Substitutions in a helical minibinder against a PadR family regulator

The target is a PadR family transcriptional regulator from Dactylosporangium, possibly a single domain of it, with the sequence: MQDVVLALLAKEPAHGYELRKRIERALGPLGGALNAGQIYVTLTRLAKAGLVSCEDTVSQHKDRRVYSLTAGGQQRVTEWLAEVSWPRPDLTEFHLKLVTAAAARLADPLDLVEAQRHDLLGRLRDAQRSALDRALDPVAGLLVEGVVLRLRADLQWLEECERVWTHC

The starting design is a minibinder of 75 residues: SPPVTKESLEEYFSRLFRRFRSGELSEEELRALYRAGLDRLDEGAEDGVSSRDIYLFQTAHEREFQAAMIAAALQ

Computed backbone of the complex, before any changes:
Amino acid sequence: MQDVVLALLAKEPAHGYELRKRIERALGPLGGALNAGQIYVTLTRLAKAGLVSCEDTVSQHKDRRVYSLTAGGQQRVTEWLAEVSWPRPDLTEFHLKLVTAAAARLADPLDLVEAQRHDLLGRLRDAQRSALDRALDPVAGLLVEGVVLRLRADLQWLEECERVWTHC
Amino acid sequence: SPPVTKESLEEYFSRLFRRFRSGELSEEELRALYRAGLDRLDEGAEDGVSSRDIYLFQTAHEREFQAAMIAAALQ
């Protein structure tokens, strides 16, 4: 959540209300409604960490506070977009990464899919080699099989991501 | 050593499974050569074969390998 908020602010300063609505729209029916307090708790933590700044407003509409990235926030977004991990991100986190990168024009979602595919394929080959080596411990063999199954599912889902984002 | 290409990966696996189907390879030899094929896919990825091509090759040949292992187990 924190990195998604930072990336949306990297494009332009925004109100907390706008950030919530953009995230809710990106999550669709699986995400449900975000609690308004959750977004403001996140923004407060980011401000305390020195990653965002908030302009004081003289407006009578308190939900119209404008948040912006600091230099530290910009660096954090750059690091987050370059990050490739497993078993993270989960489905929601990676989905939001693609939508946010595209919406903020920070990266091509297809490049992020390519980087993730490359990493997962390497991990899958490592797991498959472990499965081919005769393990003496059937419990360890079960773990390797679980890893292979998860990697296959994640790779299939990445192909769906690529298909959808190719037509955007 | 020469770079691993998309074409050389396809030739490696096509030849591997053809030799197994013809009876030229034992199950143990198939396992060993398939494992070496996974190392060859690593080299292809390092040598610039696209991750999409690696995905297609890895997926297709894993299915062929699993089918061969099931067939051997049912003897």

The site is a helical surface of the target running from E114 to D133 and from R152 to E162. It combines arginines (R117, R125, R129, R152), leucines (L121, L124, L132, L155) and acidic residues (E114, D133, E159, E162), along with H118, Q128 and Q156. The binder faces it with its second and third helices. All structures and all effects on binding are computed rather than measured, and reflect how a structure prediction model judges the interface. Every substitution is in the binder, and each mutant is built from and compared with the reference, the best design up to that point. The starting design is the first reference.

With Y34→F + A45→L + Q58→K, the modelled interaction gets much weaker. In the reference, Y34 and A45 of helix 2 only graze the target, while Q58 of helix 3 lies against target R125 and hydrogen bonds to it. The mutant cannot be placed on the target with confidence, so its contacts are unknown. A lysine at 58 would bring a positive charge up to that arginine, a plausible source of repulsion, but its effect cannot be separated from the lost hydroxyl at 34 or the added bulk at 45.

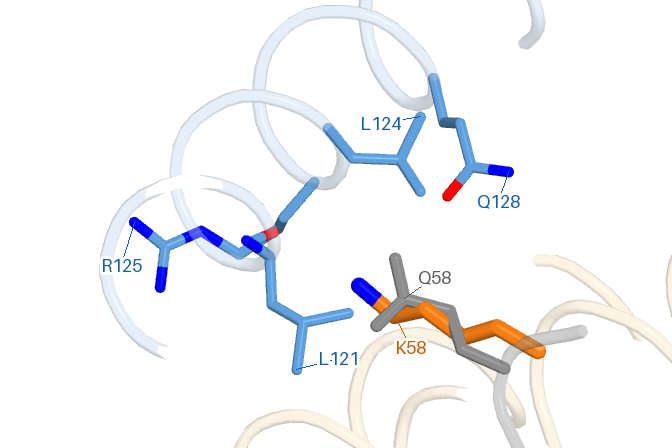
Q58→K near target L121, L124, R125 and Q128, with the old side chain in gray, the new one in orange and target residues in blue. The close-ups each come from a single predicted structure, whose polar contacts are dashed; the description keeps to bonds found in a majority of the models.

D42→Q + S51→Y + E62→Y makes the modelled interaction much weaker. All three original residues make polar contacts: D42 forms salt bridges with target R125 and R129, S51 hydrogen bonds to E114 and R117, and E62 pairs with R152 and hydrogen bonds to Q128. The mutant, which has no reliable bound position, removes two negative charges facing arginines and puts a large ring in place of a snugly fitted serine. Any of these could be responsible.

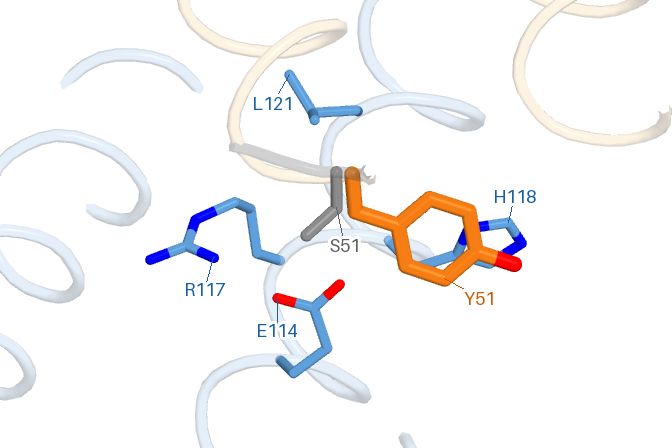
S51→Y, laid onto the pose of the reference, with target E114, R117, H118 and L121.

R35→G leaves the modelled interaction about the same. In helix 2, R35 rests on target R129 and L132 and forms a salt bridge with D133. Glycine retains only a marginal touch on L132, while binder R31 comes to rest on target R134. The arginine's contacts therefore seem dispensable, or are offset by this new one. The reference is unchanged.

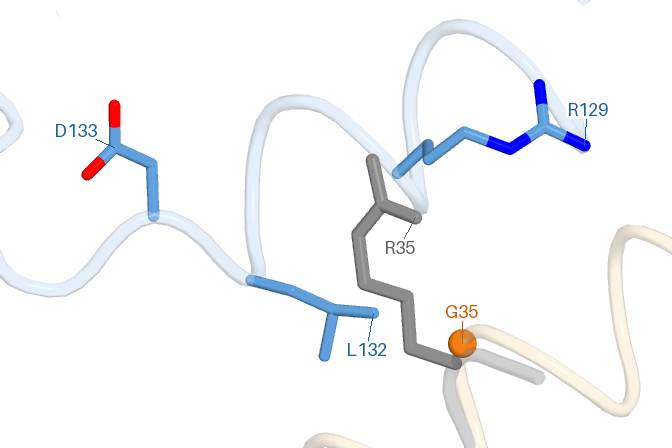
R35→G with target R129, L132 and D133.

The modelled interaction is much weaker for S50→V. S50 lies in the loop just before helix 3 and only brushes target E114, yet the valine mutant has no well-defined placement. So slight a contact does not explain the result. Serine often caps the start of a helix with its hydroxyl, which valine cannot do, so the substitution may unsettle the segment that carries S51.

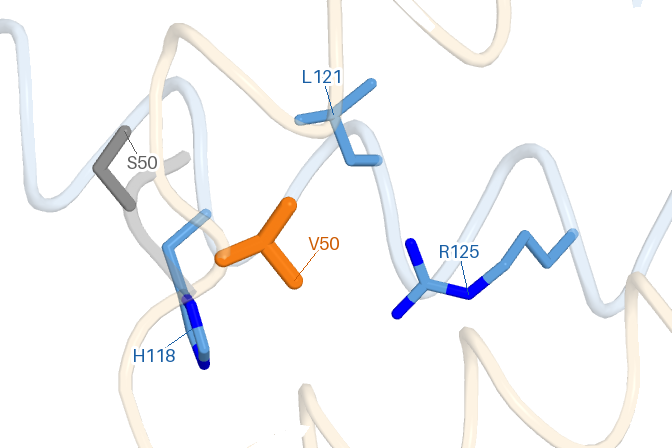
S50→V, laid onto the pose of the reference, with target H118, L121 and R125.

R35→Y weakens the modelled interaction. The tyrosine lies against target Q128 and L132 and gives up the salt bridge to D133. Binder L38 also loses its packing on Q128 and R129, although R52 gains packing on target E162. Since glycine is tolerated at 35, the missing salt bridge is an unlikely explanation by itself. More probably the ring interferes with L38, one turn along the helix.

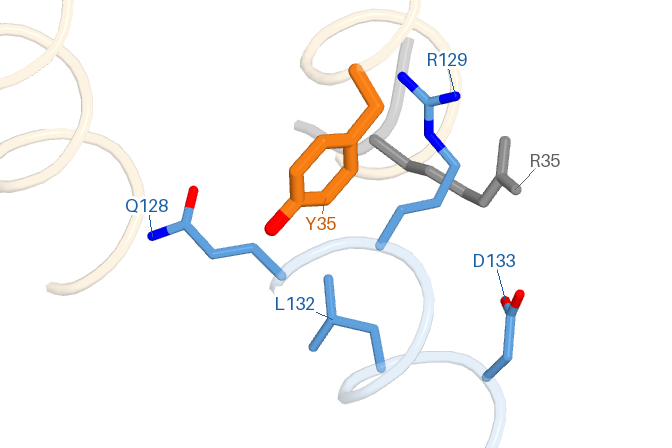
R35→Y with target Q128, R129, L132 and D133.

With A36→E + E64→D + Q66→E, the modelled interaction gets stronger. None of the original residues has a steady contact with the target, and neither does E36 or D64. E66, in helix 3, forms a new salt bridge with target R152, and binder R35 gains a hydrogen bond to the backbone of R129. The new charge pair is the most direct candidate for the gain, though this mutant alone cannot assign the credit. All three substitutions are carried forward in the new reference.

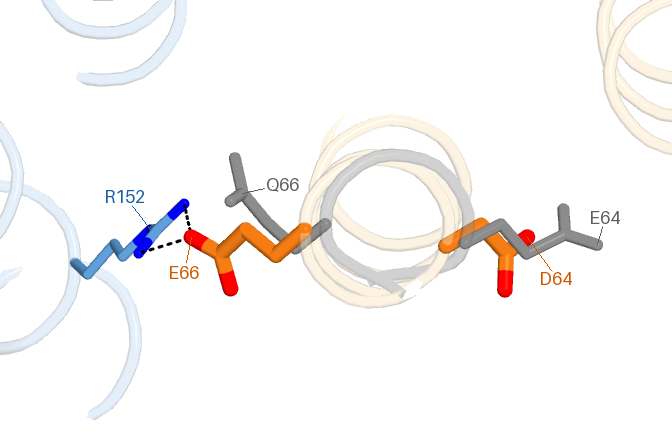
Q66→E and E64→D with target R152.

For D42→N, the modelled interaction gets much weaker. Asparagine is nearly the same size as aspartate, and it still lies against target R125 and hydrogen bonds to it. Being neutral, however, it loses the salt bridges to R125 and R129, and the hydrogen bond from binder R35 to the R129 backbone also disappears. With shape largely preserved, the result points to the negative charge as the property that matters between these arginines.

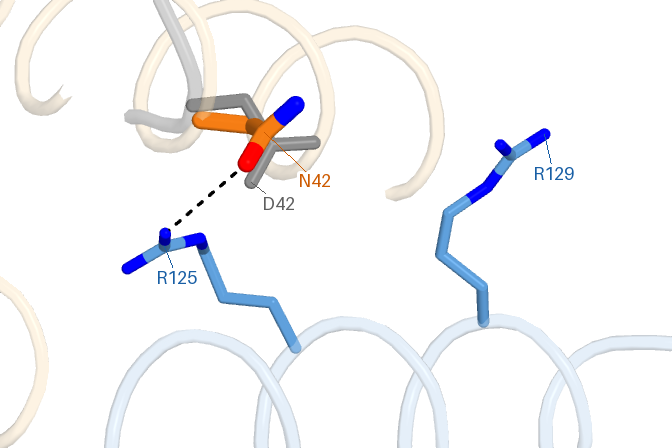
D42→N with target R125 and R129.

L56→M produces no appreciable change in the modelled interaction. Neither side chain makes steady contact with the target from this position in helix 3. Both are hydrophobic and well suited to a helix, which probably makes them interchangeable here. The reference keeps L56.

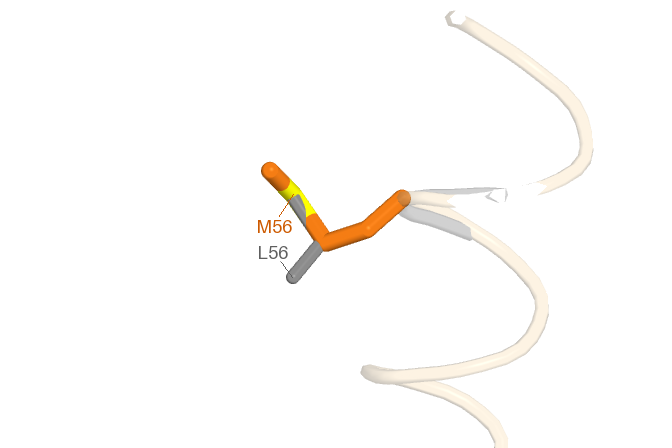
L56→M, with no target residue close enough to be drawn.

Y34→F + L41→R + D42→E weakens the modelled interaction sharply. In the reference, Y34 just reaches target L132, L41 lies against R125, and D42 pairs with R125 and R129. The mutant yields no trustworthy complex. An arginine at 41 would face the like charge of R125, and glutamate at 42 keeps the charge but extends it by one carbon, perhaps too far. The individual contributions remain unresolved.

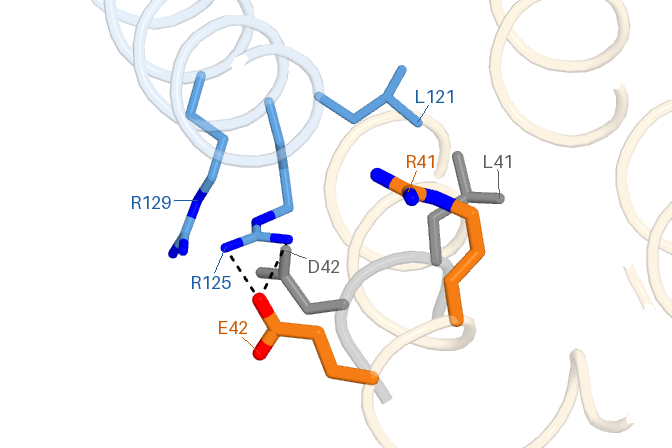
D42→E and L41→R with target L121, R125 and R129.

A much weaker modelled interaction results from Y12→F + Q58→H + E66→Q. Position 12, in helix 1, has no steady target contact in either form. Q58 hydrogen bonds to target R125 and the backbone of L121, whereas H58 only presses against L121, L124 and R125. Q66 gives up the salt bridge and scarcely reaches R152. Binder R35 loses its contacts with R129, while E62 gains packing on R152. The added packing apparently fails to replace the polar contacts, but no single substitution can be blamed.

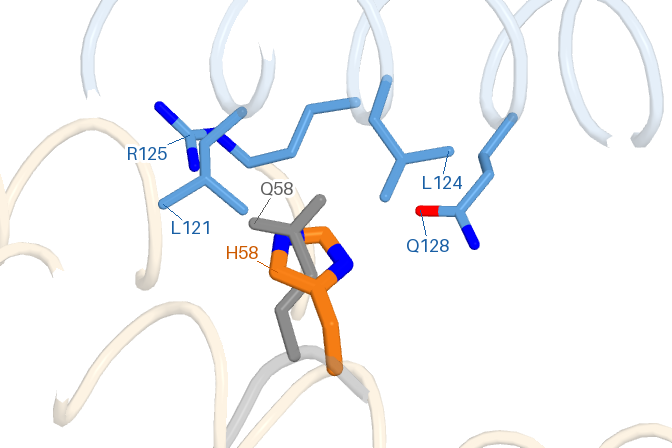
Q58→H with target L121, L124, R125 and Q128.

With S51→R + R52→S + Y55→H, all near the start of helix 3, the modelled interaction becomes far weaker. R51 still touches target H118 but loses the serine's hydrogen bond to R117, and S52 lacks the salt bridges that R52 makes with E159 and E162. Y55 lies across L121, L155 and E159, whereas H55 keeps L121 and turns to hydrogen bond with E114 and H118. Binder D42 and I54 lose their packing on R125 and L121, respectively, while R31 gains contact with L132. Together these changes suggest that the binder shifts into a poorer fit.

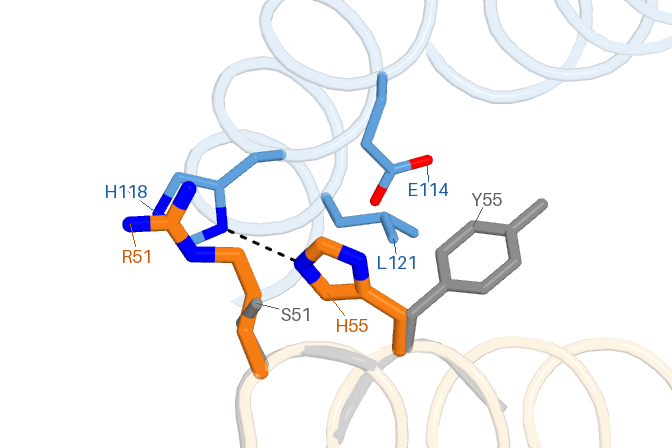
Y55→H and S51→R, with the reference laid onto the mutant's pose, near target E114, H118 and L121.

E66→Q on its own makes the modelled interaction weaker. Restoring the starting glutamine removes the salt bridge with target R152 and leaves no steady contact at 66. The hydrogen bond from binder R35 to the R129 backbone goes as well. Because E36 and D64 are still present, this mutant isolates a contribution from E66, most likely through its charge.

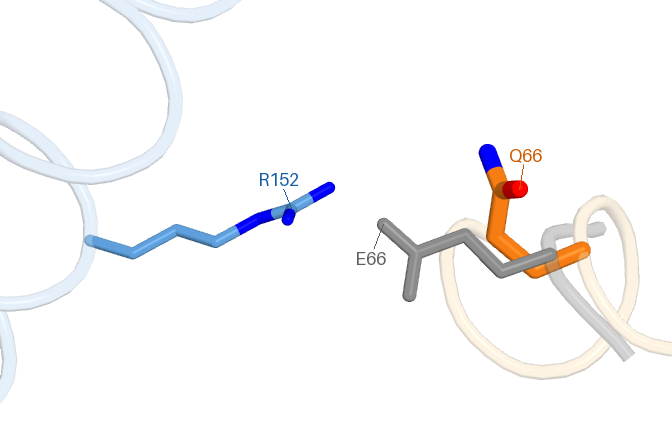
E66→Q with target R152.

The modelled interaction gets much weaker with L41→M + I54→T + E62→A. M41 still rests on target R125 and T54 on L121, and binder S51 gains a backbone hydrogen bond to E114. The clearest loss is at 62, where alanine gives up the salt bridge with R152 and makes only glancing contact with that residue and Q128. Threonine also offers L121 less hydrophobic surface than isoleucine does, so the cost may be shared.

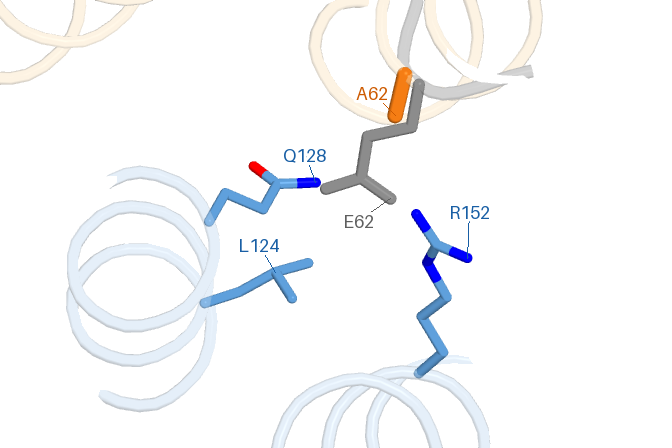
E62→A with target L124, Q128 and R152.

E62→M strengthens the modelled interaction. The salt bridge with target R152 gives way to packing against the same residue. In helix 2, binder Y34 now rests on target Q128 and hydrogen bonds to it, and R31 reaches L132, while R35 loses its hydrogen bond to the R129 backbone. A long, flexible nonpolar side chain can lie along an arginine, and it avoids the cost of partly burying a carboxylate. That may be why methionine suits this position, where charge is evidently not required. This mutant becomes the reference.

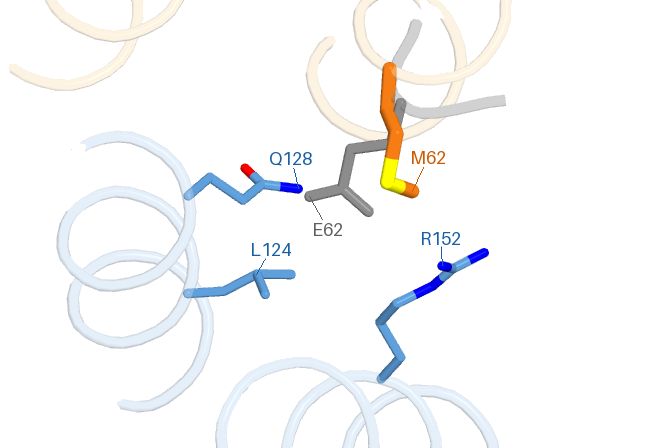
E62→M with target L124, Q128 and R152.

With L56→P, the modelled interaction weakens. Position 56 still has no steady target contact, but binder M62 loses its packing on R152, and Q58 and R31 make new contacts around target L121, Q128 and L132. Proline lacks the backbone NH needed for helical hydrogen bonding. It probably distorts helix 3, which would explain why it is costly where methionine is not.

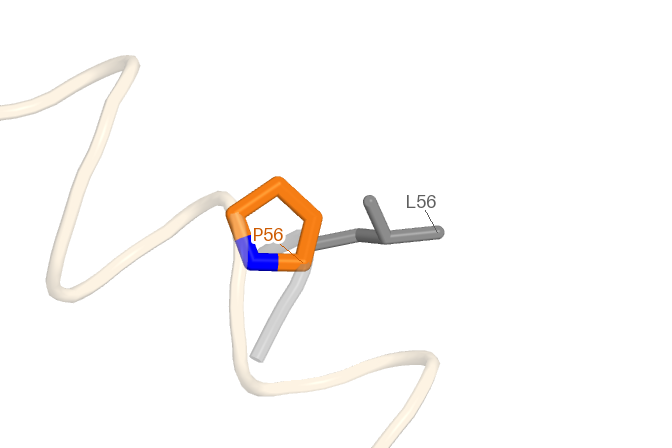
L56→P, with no target residue near enough to be shown.

H61→G also gives a weaker modelled interaction. Neither residue touches the target steadily, and the only change noted is new packing of binder Y55 on target R117, so the contacts do not account for the loss. Glycine favors helices poorly and may loosen helix 3 between Q58 and M62.

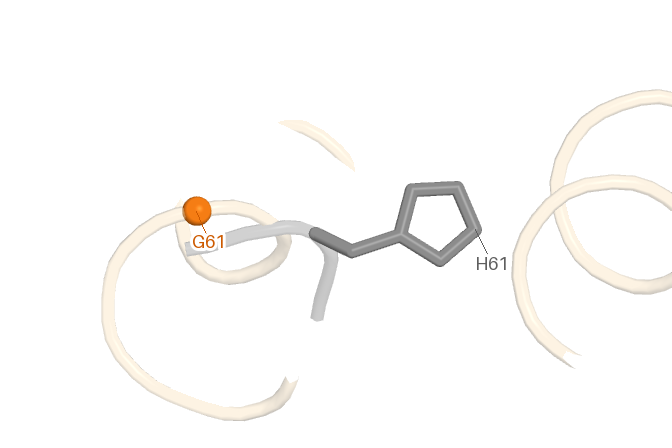
H61→G, with no target residue within drawing range.

For Q58→N, the modelled interaction gets weaker. The shorter amide keeps its packing and hydrogen bond with target R125, but trades the hydrogen bond to the L121 backbone for one to Q128. Binder Y34 loses its packing on Q128, and R31 its packing on L132. Glutamine's extra carbon appears to provide the reach that lets this position engage L121 without disturbing helix 2.

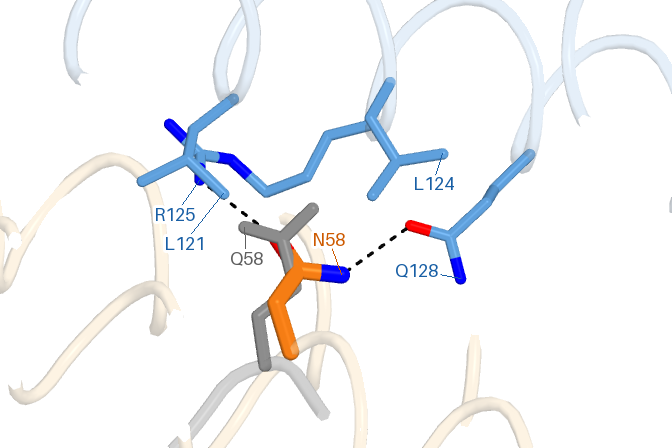
Q58→N with target L121, L124, R125 and Q128.

The best design overall carries A36→E + E62→M + E64→D + Q66→E. Its interface is predicted with confidence, and its modelled interaction is much stronger than that of the starting design. Its sequence is: SPPVTKESLEEYFSRLFRRFRSGELSEEELRALYREGLDRLDEGAEDGVSSRDIYLFQTAHMRDFEAAMIAAALQ

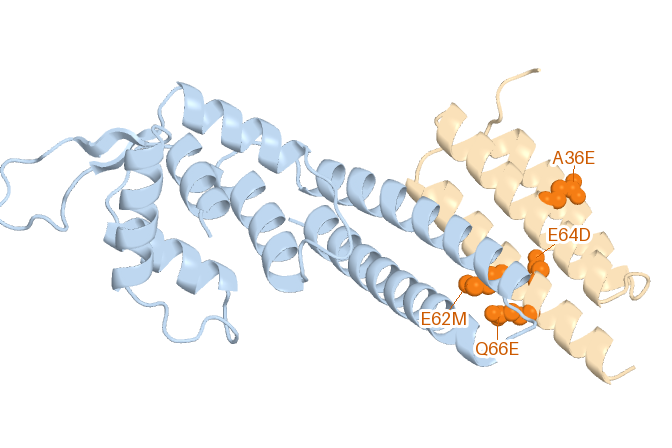
The final complex, with the target in pale blue, the binder in pale orange and the side chains that differ from the start as orange spheres.

The predictions favor a binder that meets target R125 and R129 with negative charge. Aspartate at binder position 42 is the clearest requirement, with D39 also pairing with R129, and L38 and L41 packing on these arginines. Glutamine is preferred at 58, where it reaches both R125 and the L121 backbone. Near target R152, the favored combination is methionine at 62 and glutamate at 66, although the E66 salt bridge is not among the steady contacts of the final model.

Around this center, binder S51 hydrogen bonds to target E114 and R117, I54 and Y55 cover L121, Y34 engages Q128, and F65 rests on L132. None of these is substituted alone, so the case for a small polar residue at 51, hydrophobic bulk at 54, 55 and 65, and tyrosine at 34 is less direct. Position 35 tolerates glycine but is worse with tyrosine. The predictions argue against neutralizing D42 or E66, shortening Q58 and putting valine at 50, and more tentatively against positive charges facing R125. They also disfavor proline at 56 and glycine at 61, which suggests that helix 3 needs to stay well formed even where it does not touch the target.